The target is a DinB family protein from Flavobacteriaceae.

Target sequence: MINEQTIRSLLKKHLAGGEAFIPLEELLSEITFERIGERPYNLPYSFYELFYHIAFAQKDILKFCVSEDYTAPNWPDAYWPDKQRPKTESEWKQLKQEYLDDRKQLQDLAETASLTETVPTGDGQTLMRELLLVIEHTAYHTGQLVVVLRLLGLKGS

Starting minibinder: SPDIDDAHFQVQRRLSDDDTPEEVARKALKFVRENFPDLSEEETINLARELIVRALVSKDPDLAGEDPEDVEEIALSLLEDVLSD

Predicted starting complex, target first:
């Protein structure tokens, strides 16, 4: 009980972010809609493209963990947007909200679901493994978001 | 162009902590066949071998310290076993 609750608390904290690196939500407040689609220095992605990728991979893992009828999306095309910027500011706001809602659901799973049972539609994967992959994948791409912001001159320091 | 780091993540999504090296190889090969259907068989094997090396090193601390050529040989041997089934 006590050891499991400690593990759940750590997973929830790391899903929320701010432990080893700045929270992704802080980066979302630093990018502007006018600059969101720029690919600085011939980088093969913009802030929007990277964030879309983070959000999609998170939703994919969430669906894998909770759905009774999971089908993997077509990789790589489904994991990246068709355009390098959102069509409208409303579409951008919706994507941010979907990311936050999905992250909250993963935090709720970390608190309440079995960490060590295998995912029913998987092939031996546990919820614990999937949560760690979300944390790690977000961290990797958050580093790229920081670099994009710096190259755009939007990250102070 | 397909990013090998993104492909590695997808292979990791298919692995479990209890997978044997043969199961790792089988899952990596399946991923390549499903997601790169236009590759020749030789190209498929070469990509699968690279993904198997990355997956084995990530899973086994003892392999992370080995000579890269030795890990490549292990990956090839596993792939040959999987292909002979």
């Amino acid at each position: 009980m006590i050891n499991e609750q400690t593990i759940r608390s750590l997973l929830k904290k790391h899903l929320a972010g701010g432990e080893a690196f700045i929270p992704l939500e802080e980066l979302l407040s630093e990018i502007t809609f006018e600059r969101i689609g720029e690919r600085p220095y011939n980088l093969p992605y913009s802030f929007y493209e990277l964030f879309y990728h983070i959000a999609f991979a998170q939703k994919d893992i969430l669906k894998f963990c909770v759905s009774e009828d999971y089908t993997a999306p077509n990789w790589p095309d489904a994991y990246w947007p068709d355009k390098q910027r959102p069509k409208t500011e409303s579409e951008w706001k919706q994507l941010k909200q979907e990311y936050l809602d999905d992250r909250k659901q993963l935090q709720d799973l970390a608190e309440t679901a079995s960490l060590t049972e295998t995912v029913p539609t998987g092939d031996g994967q546990t919820l614990m493994r999937e949560l760690l992959l979300v944390i790690e994948h977000t961290a990797y791409h958050t580093g790229q978001l920081v670099v994009v912001l710096r190259l755009l001159g939007l990250k102070g320091s | 162009s397909p990013d090998i780091d993104d492909a590695h993540f997808q292979v990791q999504r298919r692995l479990s902590d209890d997978d044997t090296p043969e199961e790792v190889a089988r899952k990596a090969l399946k991923f390549v066949r499903e997601n790169f259907p236009d590759l020749s068989e030789e190209e498929t094997i070469n990509l699968a071998r690279e993904l198997i090396v990355r997956a084995l090193v990530s899973k086994d601390p003892d392999l992370a310290g080995e000579d890269p050529e030795d890990v490549e040989e292990i990956a090839l041997s596993l792939l040959e076993d999987v292909l002979s089934d």

Every structure and effect described here is predicted, and none rests on a binding measurement.

## Mutant 1

F9I+Q10F+F31I+F36W makes the modelled interaction far weaker, leaving no reliable binding pose. In the starting binder, Phe9 rests against the target's Leu133 and His137, Gln10 against Trp75 and Tyr79, and Phe31 and Phe36 against Trp75. Reshaping these side chains together probably spoils the fit, so the start remains the working design.

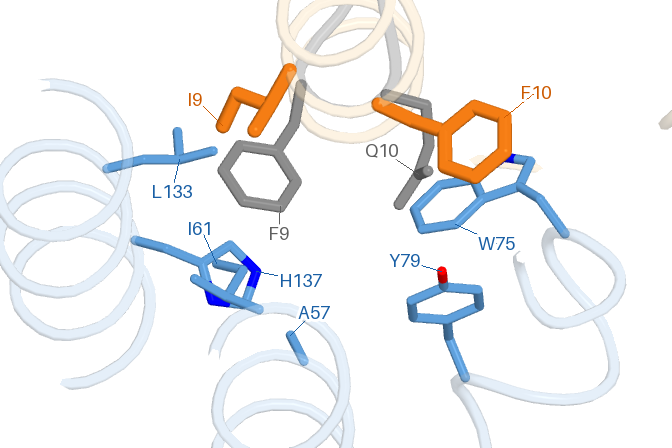
F9I and Q10F near target Leu133, His137, Trp75 and Tyr79, with old side chains gray, new ones orange and target residues blue. Each close-up shows one of several predicted models, with close polar atoms joined by dashes; some don't hold up in repeat predictions, and the text doesn't count them.

## Mutant 2

With F9L+R13S+R14W+S16L, the modelled interaction again weakens greatly. Binder Arg13, in the first helix, forms salt bridges with the target's Asp60 and Glu130 and lies against Ile61. Serine has neither its charge nor its reach, a plausible cause, although the other changes also alter contacting residues.

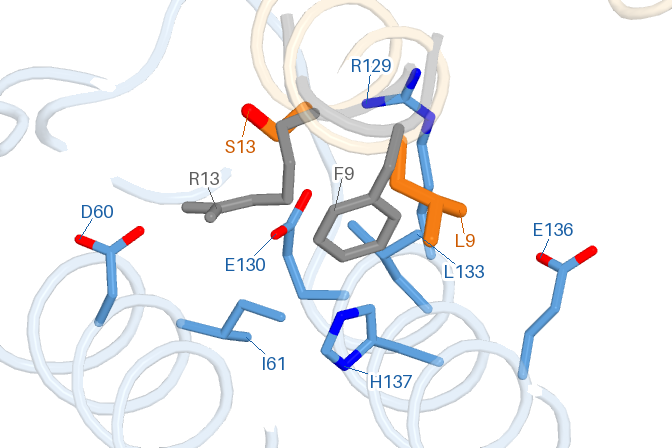
R13S and F9L beside target Asp60, Glu130, Leu133 and His137.

## Mutant 3

Q10G+E23D gives a much weaker modelled interaction. Binder Glu23 has no lasting target contact, so suspicion falls on Gly10. Glycine removes the side chain that meets the target's Trp75 and Tyr79, and it tends to destabilize helices.

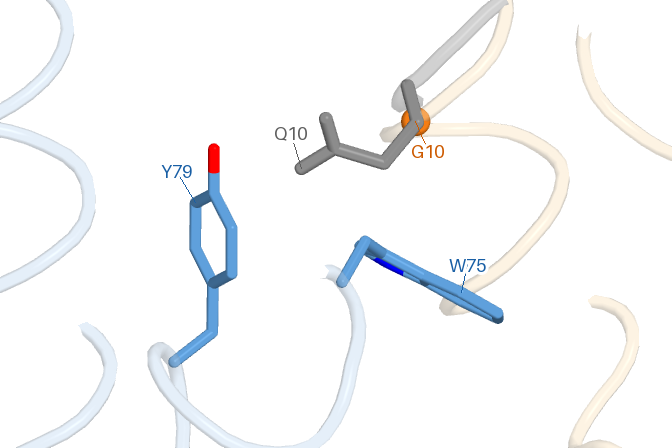
Q10G beside target Trp75 and Tyr79.

## Mutant 4

The modelled interaction gets weaker with Q10N+R14K+S16A+F36K. Binder Asn10 still touches the target's Trp75 and now hydrogen-bonds to Tyr79, while Lys14, Ala16 and Lys36 retain their predecessors' contacts. Binder Gln12 loses a hydrogen bond to target Arg129, but new ones link binder Arg13 to target Gln125 and binder Asn35 to the Trp75 backbone. These exchanges do not readily explain the decline.

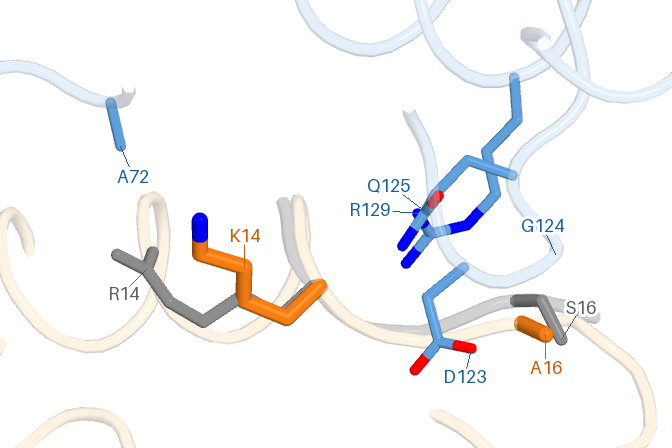
S16A and R14K near target Gly124, Gln125 and Arg129.

## Mutant 5

I4M+L15V strengthens the modelled interaction and becomes the working design. Binder residue 4 makes no persistent target contact, and Val15, in the loop after the first helix, keeps leucine's backbone hydrogen bond to the target's Arg129. The binder's Arg13 gains a backbone bond to Gln125 as its Gln12 loses a bond to Arg129. Mutant 4 shows that same exchange, so it cannot by itself explain the gain.

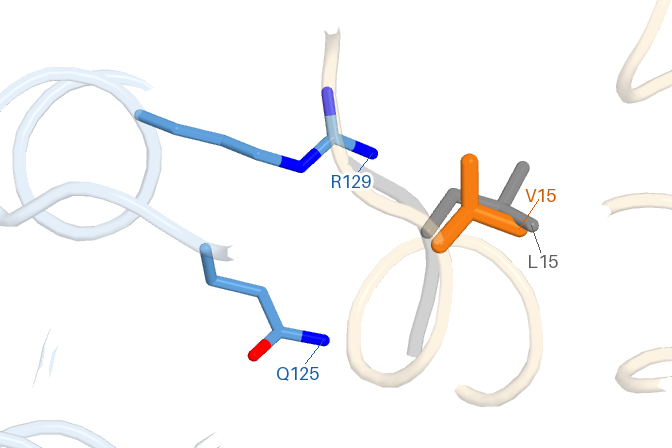
L15V near target Gln125 and Arg129.

## Mutant 6

D6Y+R14K+K27Y+F36Y leaves the modelled interaction far weaker, with no dependable pose. Lys27, in the binder's second helix, loses the charge behind its salt bridge to the target's Asp123. Binder Asp6 only grazes target His53, Trp75, Trp80 and His141, but a bulky tyrosine might crowd them. Either change could contribute.

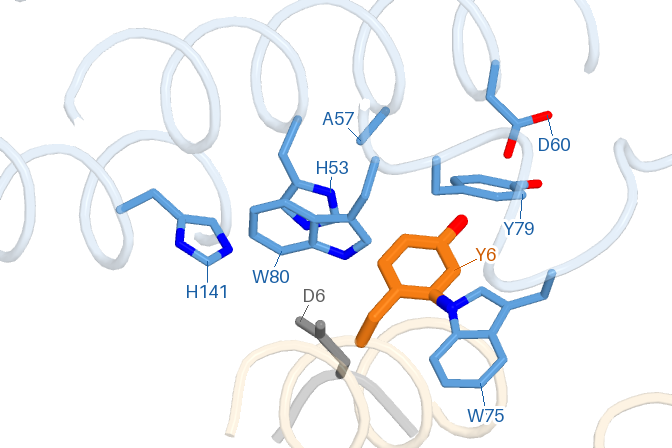
D6Y among target His53, Trp75, Trp80 and His141.

## Mutant 7

A large drop in the modelled interaction follows P2R+F9Y+D19R+F31Y. Binder Pro2 and Phe31 both lean on the target's Trp75, and Phe9 on Leu133 and His137. The tyrosines keep the rings but add hydroxyls, which may be costly to bury. The new arginines could also play a part.

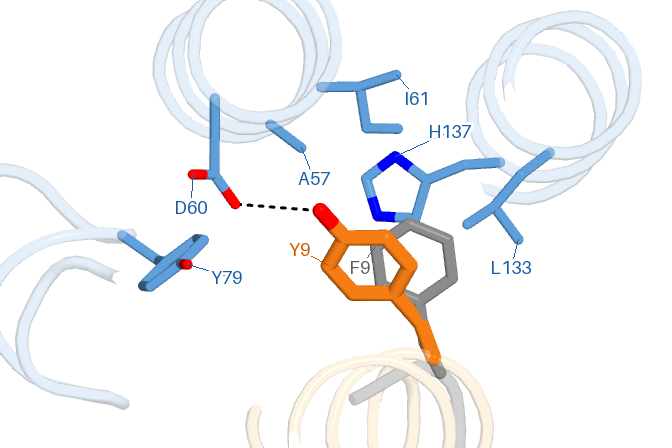
F9Y near target Leu133 and His137.

## Mutant 8

F36L alone makes the modelled interaction stronger and is carried forward. Leu36, just past the binder's second helix, contacts the target's Trp75 as phenylalanine did. Binder Asn35 gains a hydrogen bond to the Trp75 backbone, while binder Arg13 loses its bond to Gln125. Dropping the ring may let the neighboring residue approach more closely. Lys36 accompanies the same new bond in mutant 4, but leucine offers a compact, uncharged partner for tryptophan.

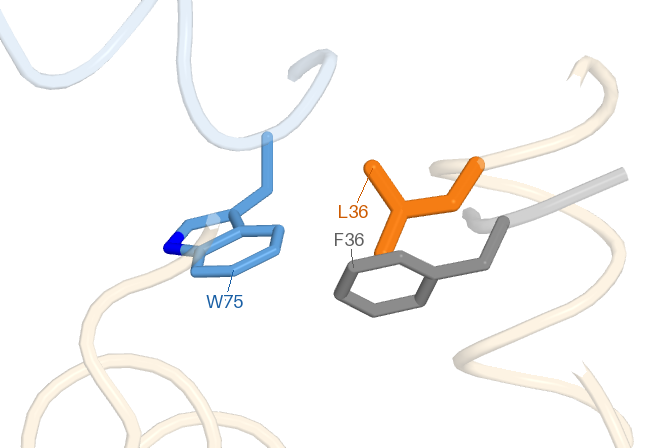
F36L against target Trp75.

## Mutant 9

Under D5E+A7N+F9N+F31R, the modelled interaction becomes much weaker. Binder Ala7 and Phe31, against the target's Trp75, and Phe9, against Leu133 and His137, all turn polar, probably sacrificing hydrophobic packing. Lengthening binder Asp5 may also disturb the hydrogen bond it makes to target Tyr140 in the working design.

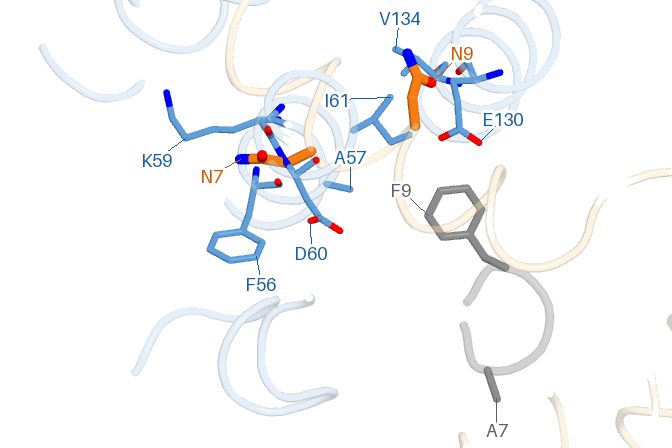
F9N and A7N, laid onto the working design's pose, near target Asp60, Ile61 and Val134.

## Mutant 10

P2V+N35Q+N46D+E50R yields a stronger modelled interaction and becomes the working design. Binder Gln35 keeps asparagine's contacts with the target's Trp75, and adds a hydrogen bond to the Pro73 backbone and packing against Asn74. Its extra reach plausibly helps, though the change is not tested alone. Binder Val2 only brushes Trp75, Asp5 lets go of target Tyr140, and binder residues 46 and 50 make no regular target contact.

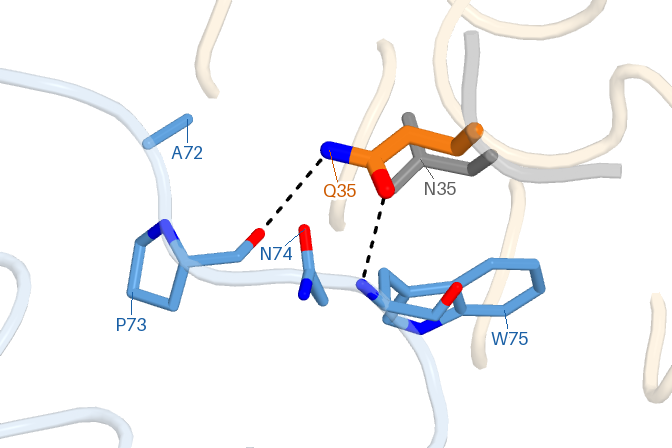
N35Q alongside target Pro73, Asn74 and Trp75.

## Mutant 11

The modelled interaction weakens sharply with Q12V+R13V+S16Q+K27Y, and no convincing pose remains. The binder loses the charges of both Arg13, paired with the target's Asp60 and Glu130, and Lys27, paired with Asp123. That is a likely cause, although glutamine at binder position 16 might also crowd target Gly124.

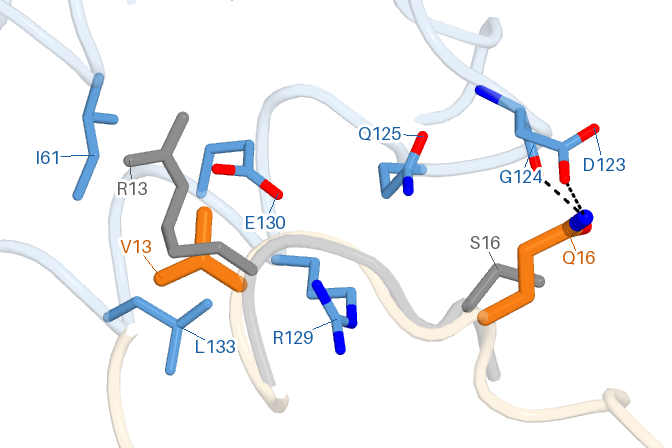
R13V and S16Q near target Ile61, Gly124 and Glu130.

## Mutant 12

S84A leaves the modelled interaction essentially unchanged and is not kept. Neither serine nor alanine at this position, in the binder's last helix, engages the target.

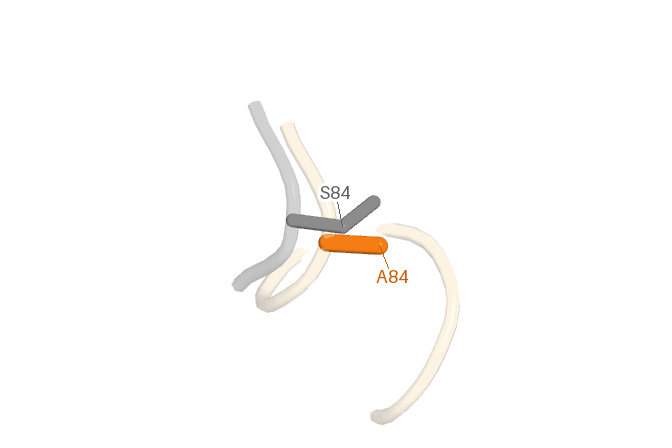
S84A, with no target residue close enough to draw.

## Mutant 13

S1G+D6E+V15P+Q35N produces a far weaker modelled interaction. Returning binder residue 35 to asparagine shortens its reach along the target's Pro73 and Asn74, but earlier designs hold a pose with Asn35. Pro15 is a likelier culprit, since proline constrains the backbone and lacks an amide hydrogen, just where the binder's backbone bonds to target Arg129.

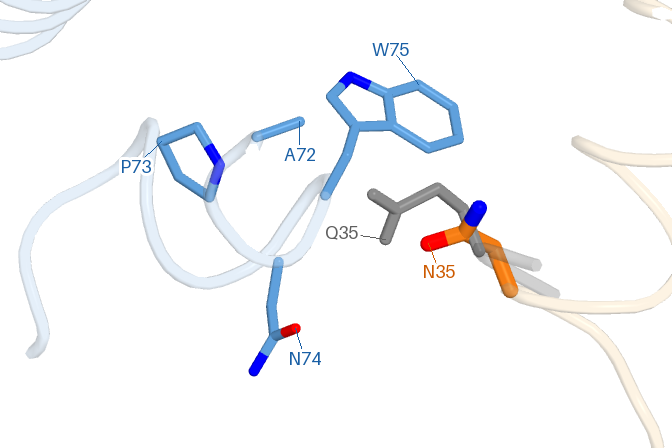
Q35N, laid onto the working design's pose, beside target Pro73, Asn74 and Trp75.

## Mutant 14

With D6E+V57R, the modelled interaction stays about the same, and the working design stands. Binder Glu6 trades aspartate's packing on the target's Trp75 for hydrogen bonds to His53 and His141, while binder residue 57 has no lasting target contact. The trade may simply break even, and it suggests that D6E alone does not account for mutant 13.

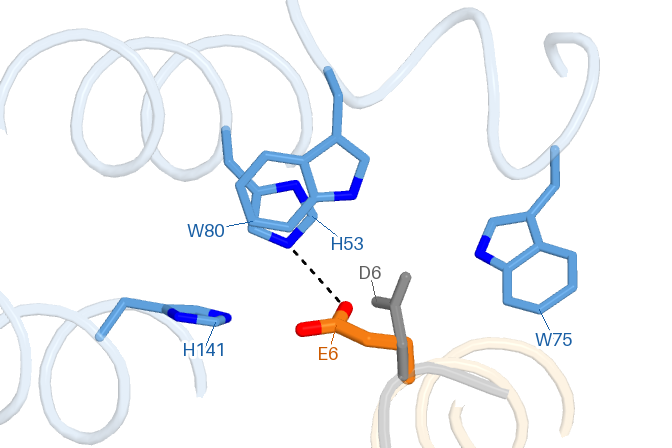
D6E near target His53, Trp75 and His141.

## Mutant 15

The modelled interaction grows stronger with P21F+E22L+V53A+K59Q, and these changes are kept. None of these positions, in the binder's second and third helices, steadily touches the target. Elsewhere, binder Asp5 regains its hydrogen bond to target Tyr140, and binder Asp6 comes off Trp75. An indirect effect through the binder's fold is possible, but the contacts leave the cause open.

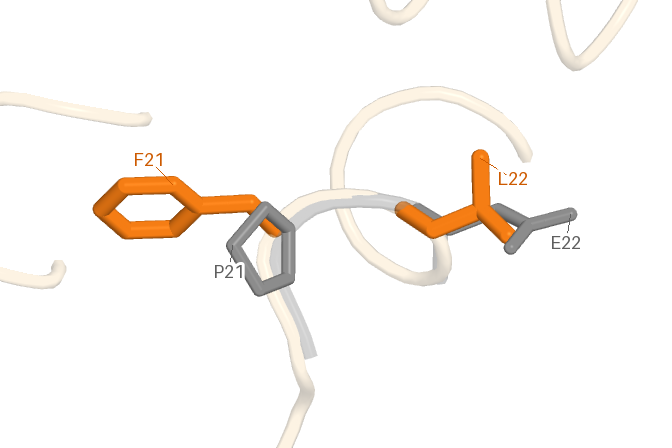
P21F and E22L, with no target residue close enough to draw.

## What the predictions favor

The best design combines mutants 5, 8, 10 and 15. Its modelled interaction is far stronger than the start's, and its interface is predicted with confidence.

Final sequence: SVDMDDAHFQVQRRVSDDDTFLEVARKALKFVREQLPDLSEEETIDLARRLIARALVSQDPDLAGEDPEDVEEIALSLLEDVLSD

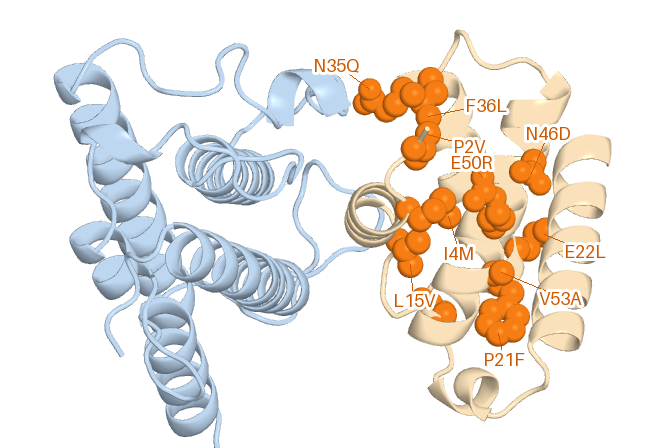
The final complex, with the target pale blue, the binder pale orange and side chains that differ from the start as orange spheres.

The predictions favor surrounding the target's Trp75 with the binder's Ala7, Gln10, Phe31 and Leu36, and placing Phe9 against target Leu133 and His137. Leucine over phenylalanine at binder position 36 is the only gain traced to a single change. At position 35, glutamine appears to suit the target backbone at Pro73 and Trp75.

They also favor positive side chains at binder positions 13 and 27, facing the target's Asp60, Glu130 and Asp123, and a negative one, Asp17, facing Arg129. Binder residues 12, 14 and 15 add backbone hydrogen bonds to target Arg129 and Gln125, and binder Asp5 bonds to Tyr140.

The changes to avoid are replacing binder Phe9, Gln10 or Phe31, removing the charge at 13 or 27, enlarging the ring at 36 and putting proline at 15. Each appears only alongside other changes, so its individual cost to predicted binding remains an inference.